# Mutating a Nanobody Against an Arachnid NIPSNAP Protein

The target, a NIPSNAP domain-containing protein from Arachnida: MFTYLCAGYIGVLFRRQGHIGLRAALISDRKFTIPPLNTPSRDSSIDRLHLSKEPQKIYEIRTYSVRPKYFKEYVRHTEDHFHLRIRHSKLFGFWTTELGALNQVIHIWEYDSHDHRAKVRQALANDKEWQENYITKVSPMYINQTNATMTLLPWSIITLPSKSGLYELQIFNMNSHTDIWDGRLKAAMELSSLKLKSSNSLLVACFTSIFGPHNTVYALWQHDSFDKFAFGKLQLLNEPDRSTLHAFYHEVLTGYSKGLNPHKASPLQ

The starting binder, a nanobody (VHH) of 115 residues: QLQLVESGGGLVQAGGSMRLSCAASRNIKLYYMGWHRQAPGKQRELVAKIQARYAYYADSVKGRFTISRDNTKNTVYLQMNSLKVEDTAVYYCAADTFGEFGPYWGQGTQVTVSS

Co-folded model of the target and the binder:
Amino acid sequence: MFTYLCAGYIGVLFRRQGHIGLRAALISDRKFTIPPLNTPSRDSSIDRLHLSKEPQKIYEIRTYSVRPKYFKEYVRHTEDHFHLRIRHSKLFGFWTTELGALNQVIHIWEYDSHDHRAKVRQALANDKEWQENYITKVSPMYINQTNATMTLLPWSIITLPSKSGLYELQIFNMNSHTDIWDGRLKAAMELSSLKLKSSNSLLVACFTSIFGPHNTVYALWQHDSFDKFAFGKLQLLNEPDRSTLHAFYHEVLTGYSKGLNPHKASPLQ
Amino acid sequence: QLQLVESGGGLVQAGGSMRLSCAASRNIKLYYMGWHRQAPGKQRELVAKIQARYAYYADSVKGRFTISRDNTKNTVYLQMNSLKVEDTAVYYCAADTFGEFGPYWGQGTQVTVSS
Repeated sequence: MFTYLCAGYIGVLFRRQGHIGLRAALISDRKFTIPPLNTPSRDSSIDRLHLSKEPQKIYEIRTYSVRPKYFKEYVRHTEDHFHLRIRHSKLFGFWTTELGALNQVIHIWEYDSHDHRAKVRQALANDKEWQENYITKVSPMYINQTNATMTLLPWSIITLPSKSGLYELQIFNMNSHTDIWDGRLKAAMELSSLKLKSSNSLLVACFTSIFGPHNTVYALWQHDSFDKFAFGKLQLLNEPDRSTLHAFYHEVLTGYSKGLNPHKASPLQ
Repeated sequence: QLQLVESGGGLVQAGGSMRLSCAASRNIKLYYMGWHRQAPGKQRELVAKIQARYAYYADSVKGRFTISRDNTKNTVYLQMNSLKVEDTAVYYCAADTFGEFGPYWGQGTQVTVSS
């Protein structure tokens, strides 16, 4: 799996457009318009109840590339001041990259909606303490910053780790020409969770993009160690019946994994 | 459903101290836990909240109140020192988590500060 998914992929992934189609499809049902080119099958795991009048939480993943000469200073400055940000909205997790990327930080935020996020962003812009003590100091340290918004997949839950650990963010661009990738993803994640229990790997949450790259999955794992995970993965690849993983990987256009260390500000340790 | 039970309220003289407790019915490690208060005729206001290692306090209570948590007991505390008459209110425990619309509220406990 690592060799197949990690080989040859470059970090261009984060600049693709978001997965706005779920909301657009809901909005467009009352208008006389040309039908969308890709009409989802009735077999989709995204059912009509999920798309109805119930609001859903959204998540924002933010990725910052930090100039190497400032990275240690950035981490320390954030430890001292990030309470100024956390008071405005819910921090889901905050990590530094260890493997698959260097000198990056990743944080995930939870909001009630995109409108709620907009209100929080306006409050941050007007927060002089945040602007003066943090933003003005760290802004010159960044090379680049990107974001995406995302929702939990319908079958995914948030599973709380019981112990501190290391993290992996898996990023999959899924095949948009079929409507079966969600079911195949679900089966692959469930099988992997079952088989990787022996290496103390835990699937924390599985998200799909709204704004950002289209048809993109963000799967967050916690591991006891990367070595135990690697060994468990080899055992999974040696299972006699690999049809479930094979069917999933047939739907993956590109894949990437980042090994992550939790930052002290993170609720997920 | 998460249940929250406050205790520790009552009558105290100005300048005194009091500790409120909030027991949760399940693990609160990833919750934003907080205390709110509502004085008669006023809107409910945030007093303090805690997530992981970070605590936030309203300006009116900074330096006098301390929020803390014991994850092994699923309990959140509010230590209130140097109490003032304007601290008189019903104090509510609140819990907010990921993936759910919140917060969950306790029933509240009355704190009365007499001069």

The site on the target combined a helical face (H83, I86, R87), strand residues (Y59, F92, E110) and several loops, including those bearing K90 and L91, I158 to S162, and K264 to L268. The nanobody met this surface with its three complementarity-determining regions, CDR1, CDR2 and CDR3. Numbering runs sequentially along each chain and follows no antibody scheme.

All structures and binding effects were computed, so however plausible, they remain unmeasured. Each mutant was made from, and compared with, the best design so far, called the baseline.

## 1. G99->V

The mutant G99->V scored far below the baseline and was set aside. In CDR3, G99 had formed backbone hydrogen bonds to target Y59 and E110, whereas the valine mutant could not be placed reliably on the target. Glycine fits tight spaces and adopts backbone angles unfavorable for branched valine, so crowding or strain was a plausible cause.

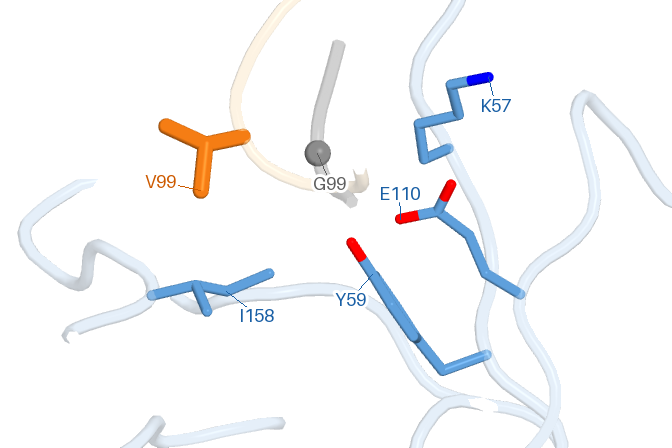
G99->V laid onto the baseline pose near target K57, Y59, E110 and I158, with the old residue gray, the new one orange and target residues blue. Only one of the repeated predictions is pictured each time, with dashes for its possible hydrogen bonds; only those that persist from model to model count as bonds in the text.

## 2. L30->Y

L30->Y came out far ahead in the prediction and became the baseline. In CDR1, L30 had rested against target L160 and L268. Tyrosine kept both contacts, reached target P161 and hydrogen-bonded to its backbone. The larger ring probably filled this nonpolar patch better while offering a polar tip. Elsewhere, binder K29 gained a hydrogen bond to the backbone of target S162, and binder G99 lost its bond to target Y59.

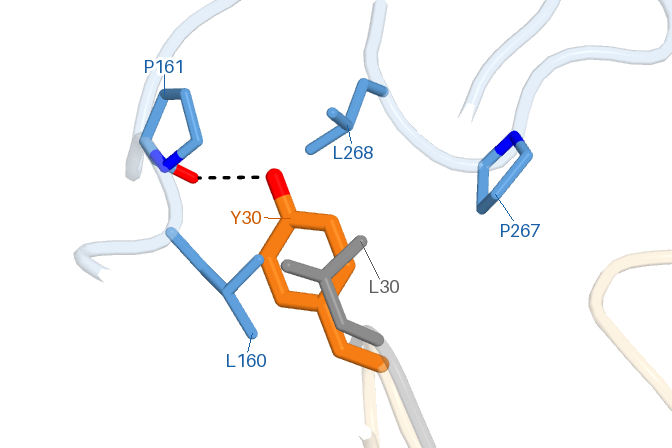
L30->Y beside target L160, P161, P267 and L268.

## 3. F98->G

F98->G was predicted to diminish binding greatly and was not kept. The CDR3 phenylalanine had nestled among target L91, F92, E110 and L160, and without it no dependable arrangement of the complex emerged. Removing the ring presumably emptied a largely hydrophobic space, and glycine may also have loosened the loop.

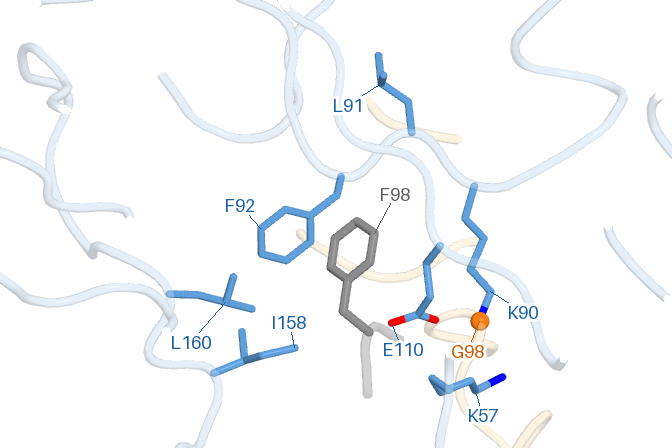
F98->G overlaid on the baseline pose, with target K90, L91, F92, E110 and L160.

## 4. Y32->Q + Q51->R + D96->E + F101->E

Together, Y32->Q + Q51->R + D96->E + F101->E scored far below the baseline, which stood unchanged. Binder Y32 and Q51 had each hydrogen-bonded to the backbone of target L91 while touching target K90 and I86, respectively. Binder D96 had formed a salt bridge with target K90, and binder F101 had lain against target P55, Q56, K57 and D112.

The mutant had no well-defined placement. It lost two aromatic rings and gained new charges at once, so no single mutation could be blamed.

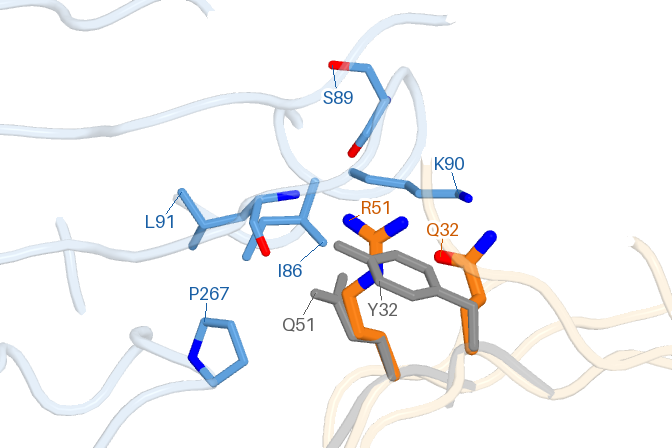
Q51->R + Y32->Q overlaid on the baseline pose near target I86, S89, K90, L91 and P267.

## 5. Y54->T

With Y54->T, the design fell far behind in the prediction, and tyrosine was retained. This CDR2 residue had spanned target H83 and I86 in the helix and A265 in a neighboring loop. The threonine mutant yielded no trustworthy model of the complex. Its short side chain probably could not bridge those two parts of the site.

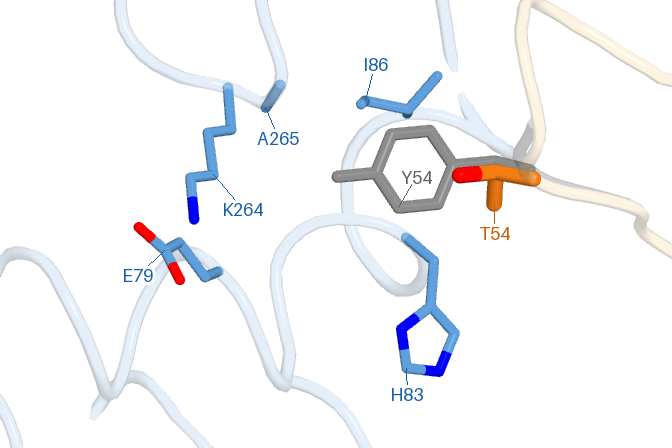
Y54->T laid onto the baseline pose among target E79, H83, I86, K264 and A265.

## 6. Y56->F

Y56->F was predicted to boost binding and was carried forward. In CDR2, Y56 had leaned on target R87 alone, whereas phenylalanine also met H83 and I86. Shedding the hydroxyl, which is costly to bury without a partner, may have let the ring settle closer to the helix. The gain came although binder K49 lost its contacts with target R87 and binder D96 no longer packed against target K90.

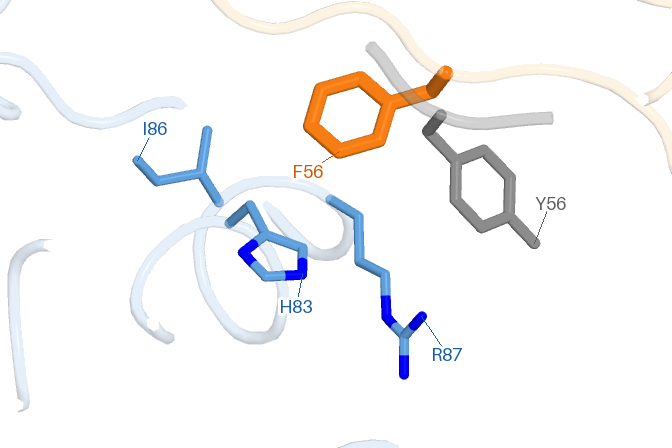
Y56->F beside target H83, I86 and R87.

## 7. Y32->L + A52->N + R53->K + T97->G

The combination Y32->L + A52->N + R53->K + T97->G scored above the baseline and replaced it. By this stage neither binder Y32 nor A52 had a consistent contact. The new L32 lay against target K90, and N52 hydrogen-bonded to the backbone of target S266. Binder G97 made a backbone hydrogen bond to target K90, which T97 had only grazed, while binder position 53 still just brushed target K264.

Elsewhere, binder Y30 reached target P267, and binder K49 regained its bond to the backbone of target R87. Binder K29, E100 and F101 lost contacts with target S162, K57 and P55, respectively. A closer fit around target K90 may have helped, but the credit belonged to the set as a whole.

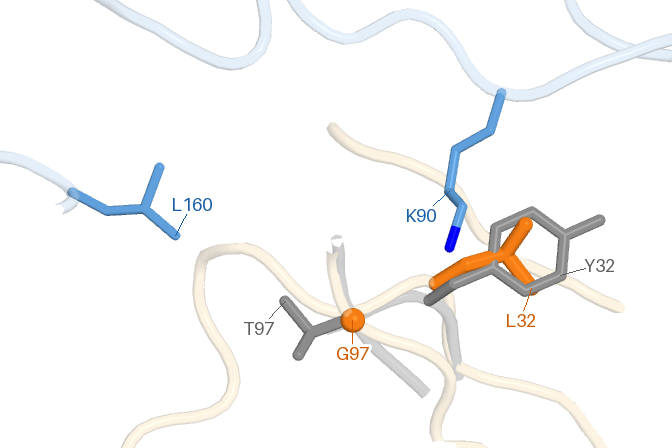
T97->G + Y32->L with target K90 and L160.

## 8. Y30->T

Y30->T came out far behind in the prediction and was discarded. Binder Y30 had covered target L160, P161, P267 and L268 and hydrogen-bonded to the P161 backbone. Threonine kept only the L160 contact, and the nanobody shifted on the target. It was apparently too short to engage both target loops.

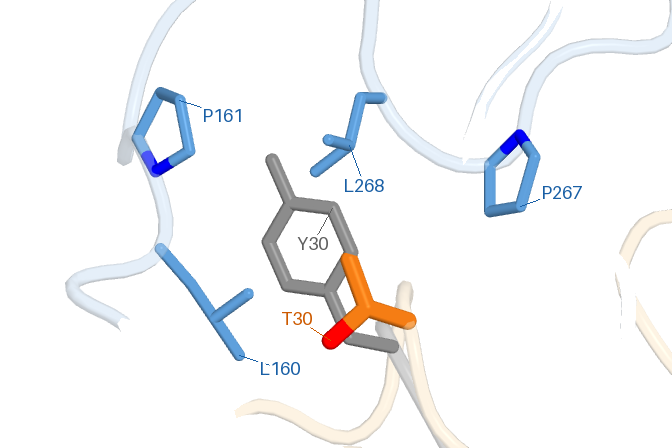
Y30->T near target L160, P161, P267 and L268.

## 9. F98->M

The mutant F98->M scored far below the baseline, so phenylalanine stayed. Its ring had contacted target K90, L91, F92, E110 and L160. Methionine retained only F92 and reached target P267 instead, while binder G99 lost the bond to target Y59 present in this baseline. Taken with the glycine mutant, this suggested that the site favored a broad, rigid ring and that hydrophobicity alone was insufficient.

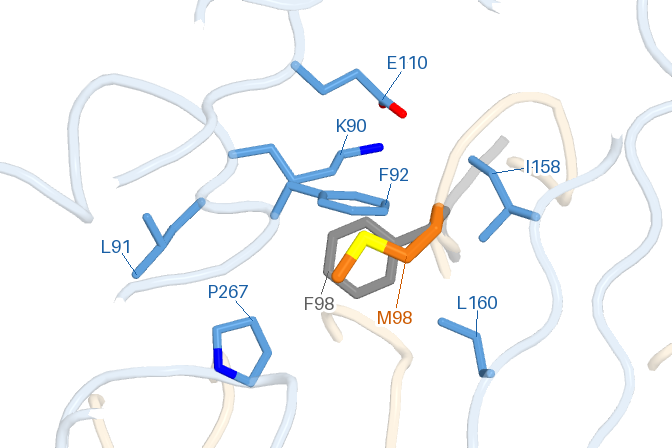
F98->M, with the old binder laid onto the new pose, among target K90, L91, F92, E110, L160 and P267.

## 10. Y30->R

Y30->R was predicted to diminish binding sharply and was dropped. Like tyrosine, arginine touched target L160 and hydrogen-bonded to the P161 backbone, but it gave up the packing against P161, P267 and L268. Binder K49 gained packing with target R87, while binder F56 lost target I86. Since leucine, threonine and arginine all trailed tyrosine, broad ring contact seemed important, and the hydrogen bond did not appear to be enough.

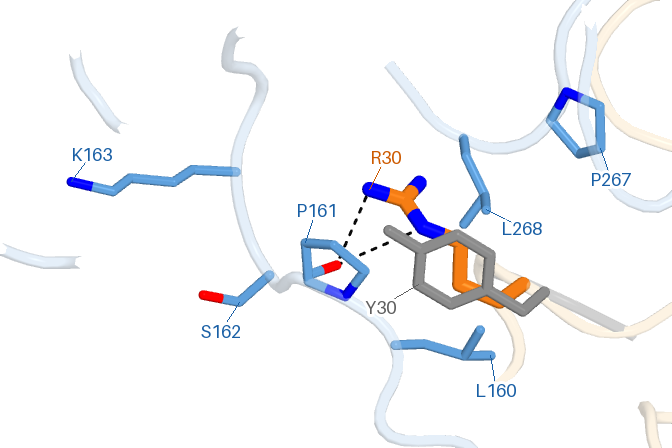
Y30->R with target L160, P161, S162, K163, P267 and L268.

## 11. Q51->Y + N52->A + G97->A + F101->Y

Q51->Y + N52->A + G97->A + F101->Y scored below the baseline and was not adopted. Binder Q51 and F101 had made only glancing contacts. In a shifted complex, Y51 met target K90, L91 and P267, and Y101 met target E54 through K57 and D112, both adding hydrogen bonds to the target backbone. Binder E100 also regained its bond to target K57.

However, binder A52 traded the bond to target S266 for contact with P267, and binder A97 lost the bond to target K90. Those losses or the shift may have outweighed the gains, but the contacts alone did not explain the result.

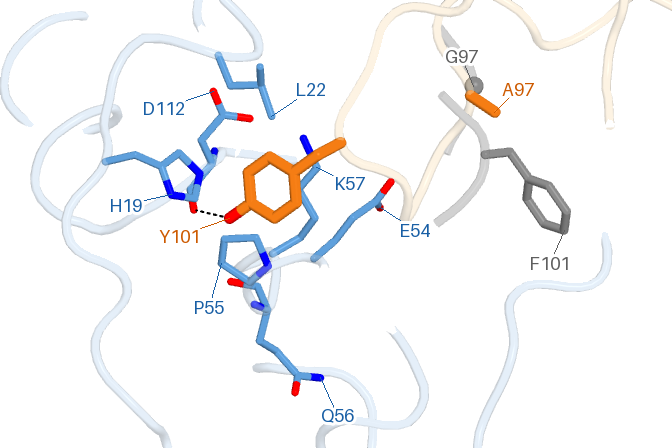
F101->Y + G97->A, with the old binder laid onto the new pose, and target E54, P55, Q56, K57 and D112.

## 12. K53->Q

K53->Q came out about level in the prediction, and the baseline kept its lysine. K53 in CDR2 had merely skimmed target K264, whereas glutamine hydrogen-bonded to that residue's backbone. A bond exposed to solvent often just replaces one with water, which may explain the lack of change.

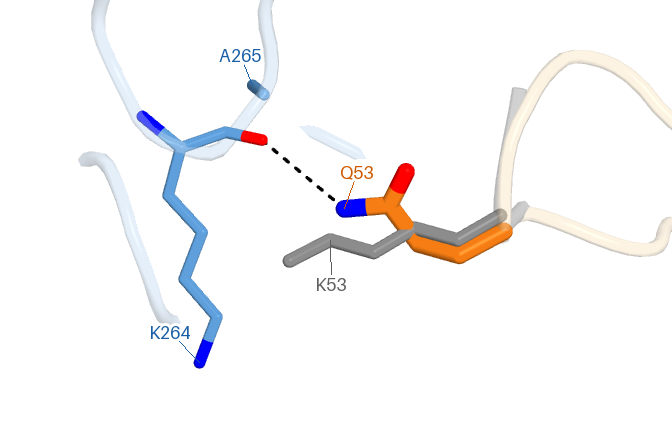
K53->Q beside target K264 and A265.

## 13. F56->R

F56->R was predicted to diminish binding and was rejected. Binder F56 had lain across target H83, I86 and R87. Arginine contacted only R87, hydrogen-bonding to its backbone as binder K49 lost its own bond there. As with tyrosine, narrower coverage of the helix was the likely drawback, perhaps compounded here by adjacent positive charges.

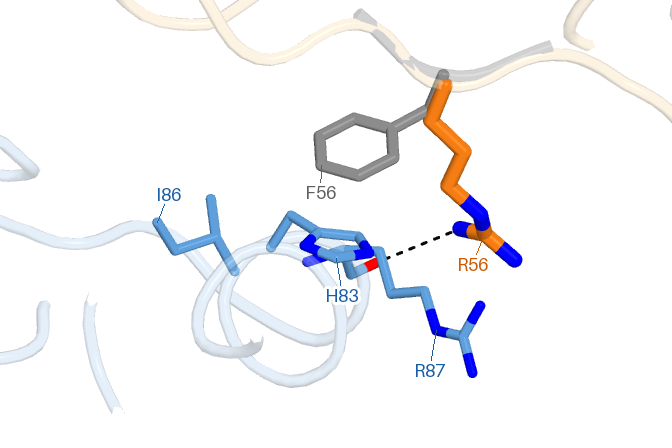
F56->R with target H83, I86 and R87.

## 14. Y30->L + Q51->E + Y54->V + F56->M

Y30->L + Q51->E + Y54->V + F56->M scored far below the baseline, which was retained. Binder Y30 had joined the target loops around P161 and P267, binder Y54 and F56 had covered the helix, and binder Q51 had lightly touched target I86 and S89 through L91. No reliable complex was obtained for the mutant. Losing three rings was a plausible cause, consistent with the single mutants at those positions, though the individual effects could not be separated.

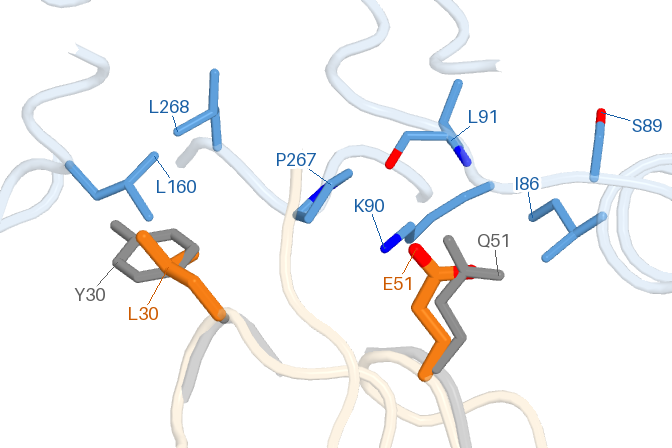
Y30->L + Q51->E overlaid on the baseline pose near target I86, K90, L91, L160, P267 and L268.

## The best design and what the target favored

Mutant 7 was the best design overall. It carried L30->Y + Y32->L + A52->N + R53->K + Y56->F + T97->G, scored far above the start and had a confidently predicted interface.

Its sequence: QLQLVESGGGLVQAGGSMRLSCAASRNIKYYLMGWHRQAPGKQRELVAKIQNKYAFYADSVKGRFTISRDNTKNTVYLQMNSLKVEDTAVYYCAADGFGEFGPYWGQGTQVTVSS

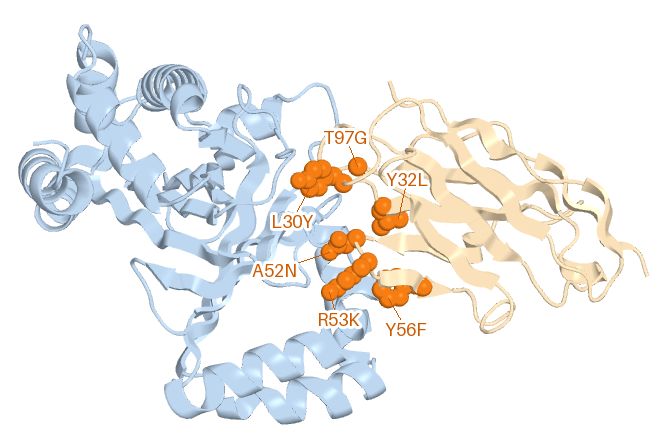
The final complex, with the target pale blue, the binder pale orange and side chains that differ from the start as orange spheres.

The predictions favored an interface carried by aromatic rings from all three CDRs. Tyrosine at binder position 30 spanned target L160, P161, P267 and L268, and phenylalanine at 98 filled the space around target L91 and F92. Tyrosine at 54 and phenylalanine at 56 covered the target helix.

Around these rings, the predictions favored glycine at binder position 99, with backbone bonds to target Y59 and E110. Binder L32, D96 and G97 surrounded target K90 with packing, a salt bridge and a backbone bond, and binder N52 bonded to target S266, although these four positions were only varied in combinations.

The models disfavored replacing the four rings with small, flexible or charged side chains, or putting a branched residue at 99. Extra hydrogen bonds did not by themselves raise predicted binding, which tracked more closely with how well the rings covered the target's nonpolar surfaces.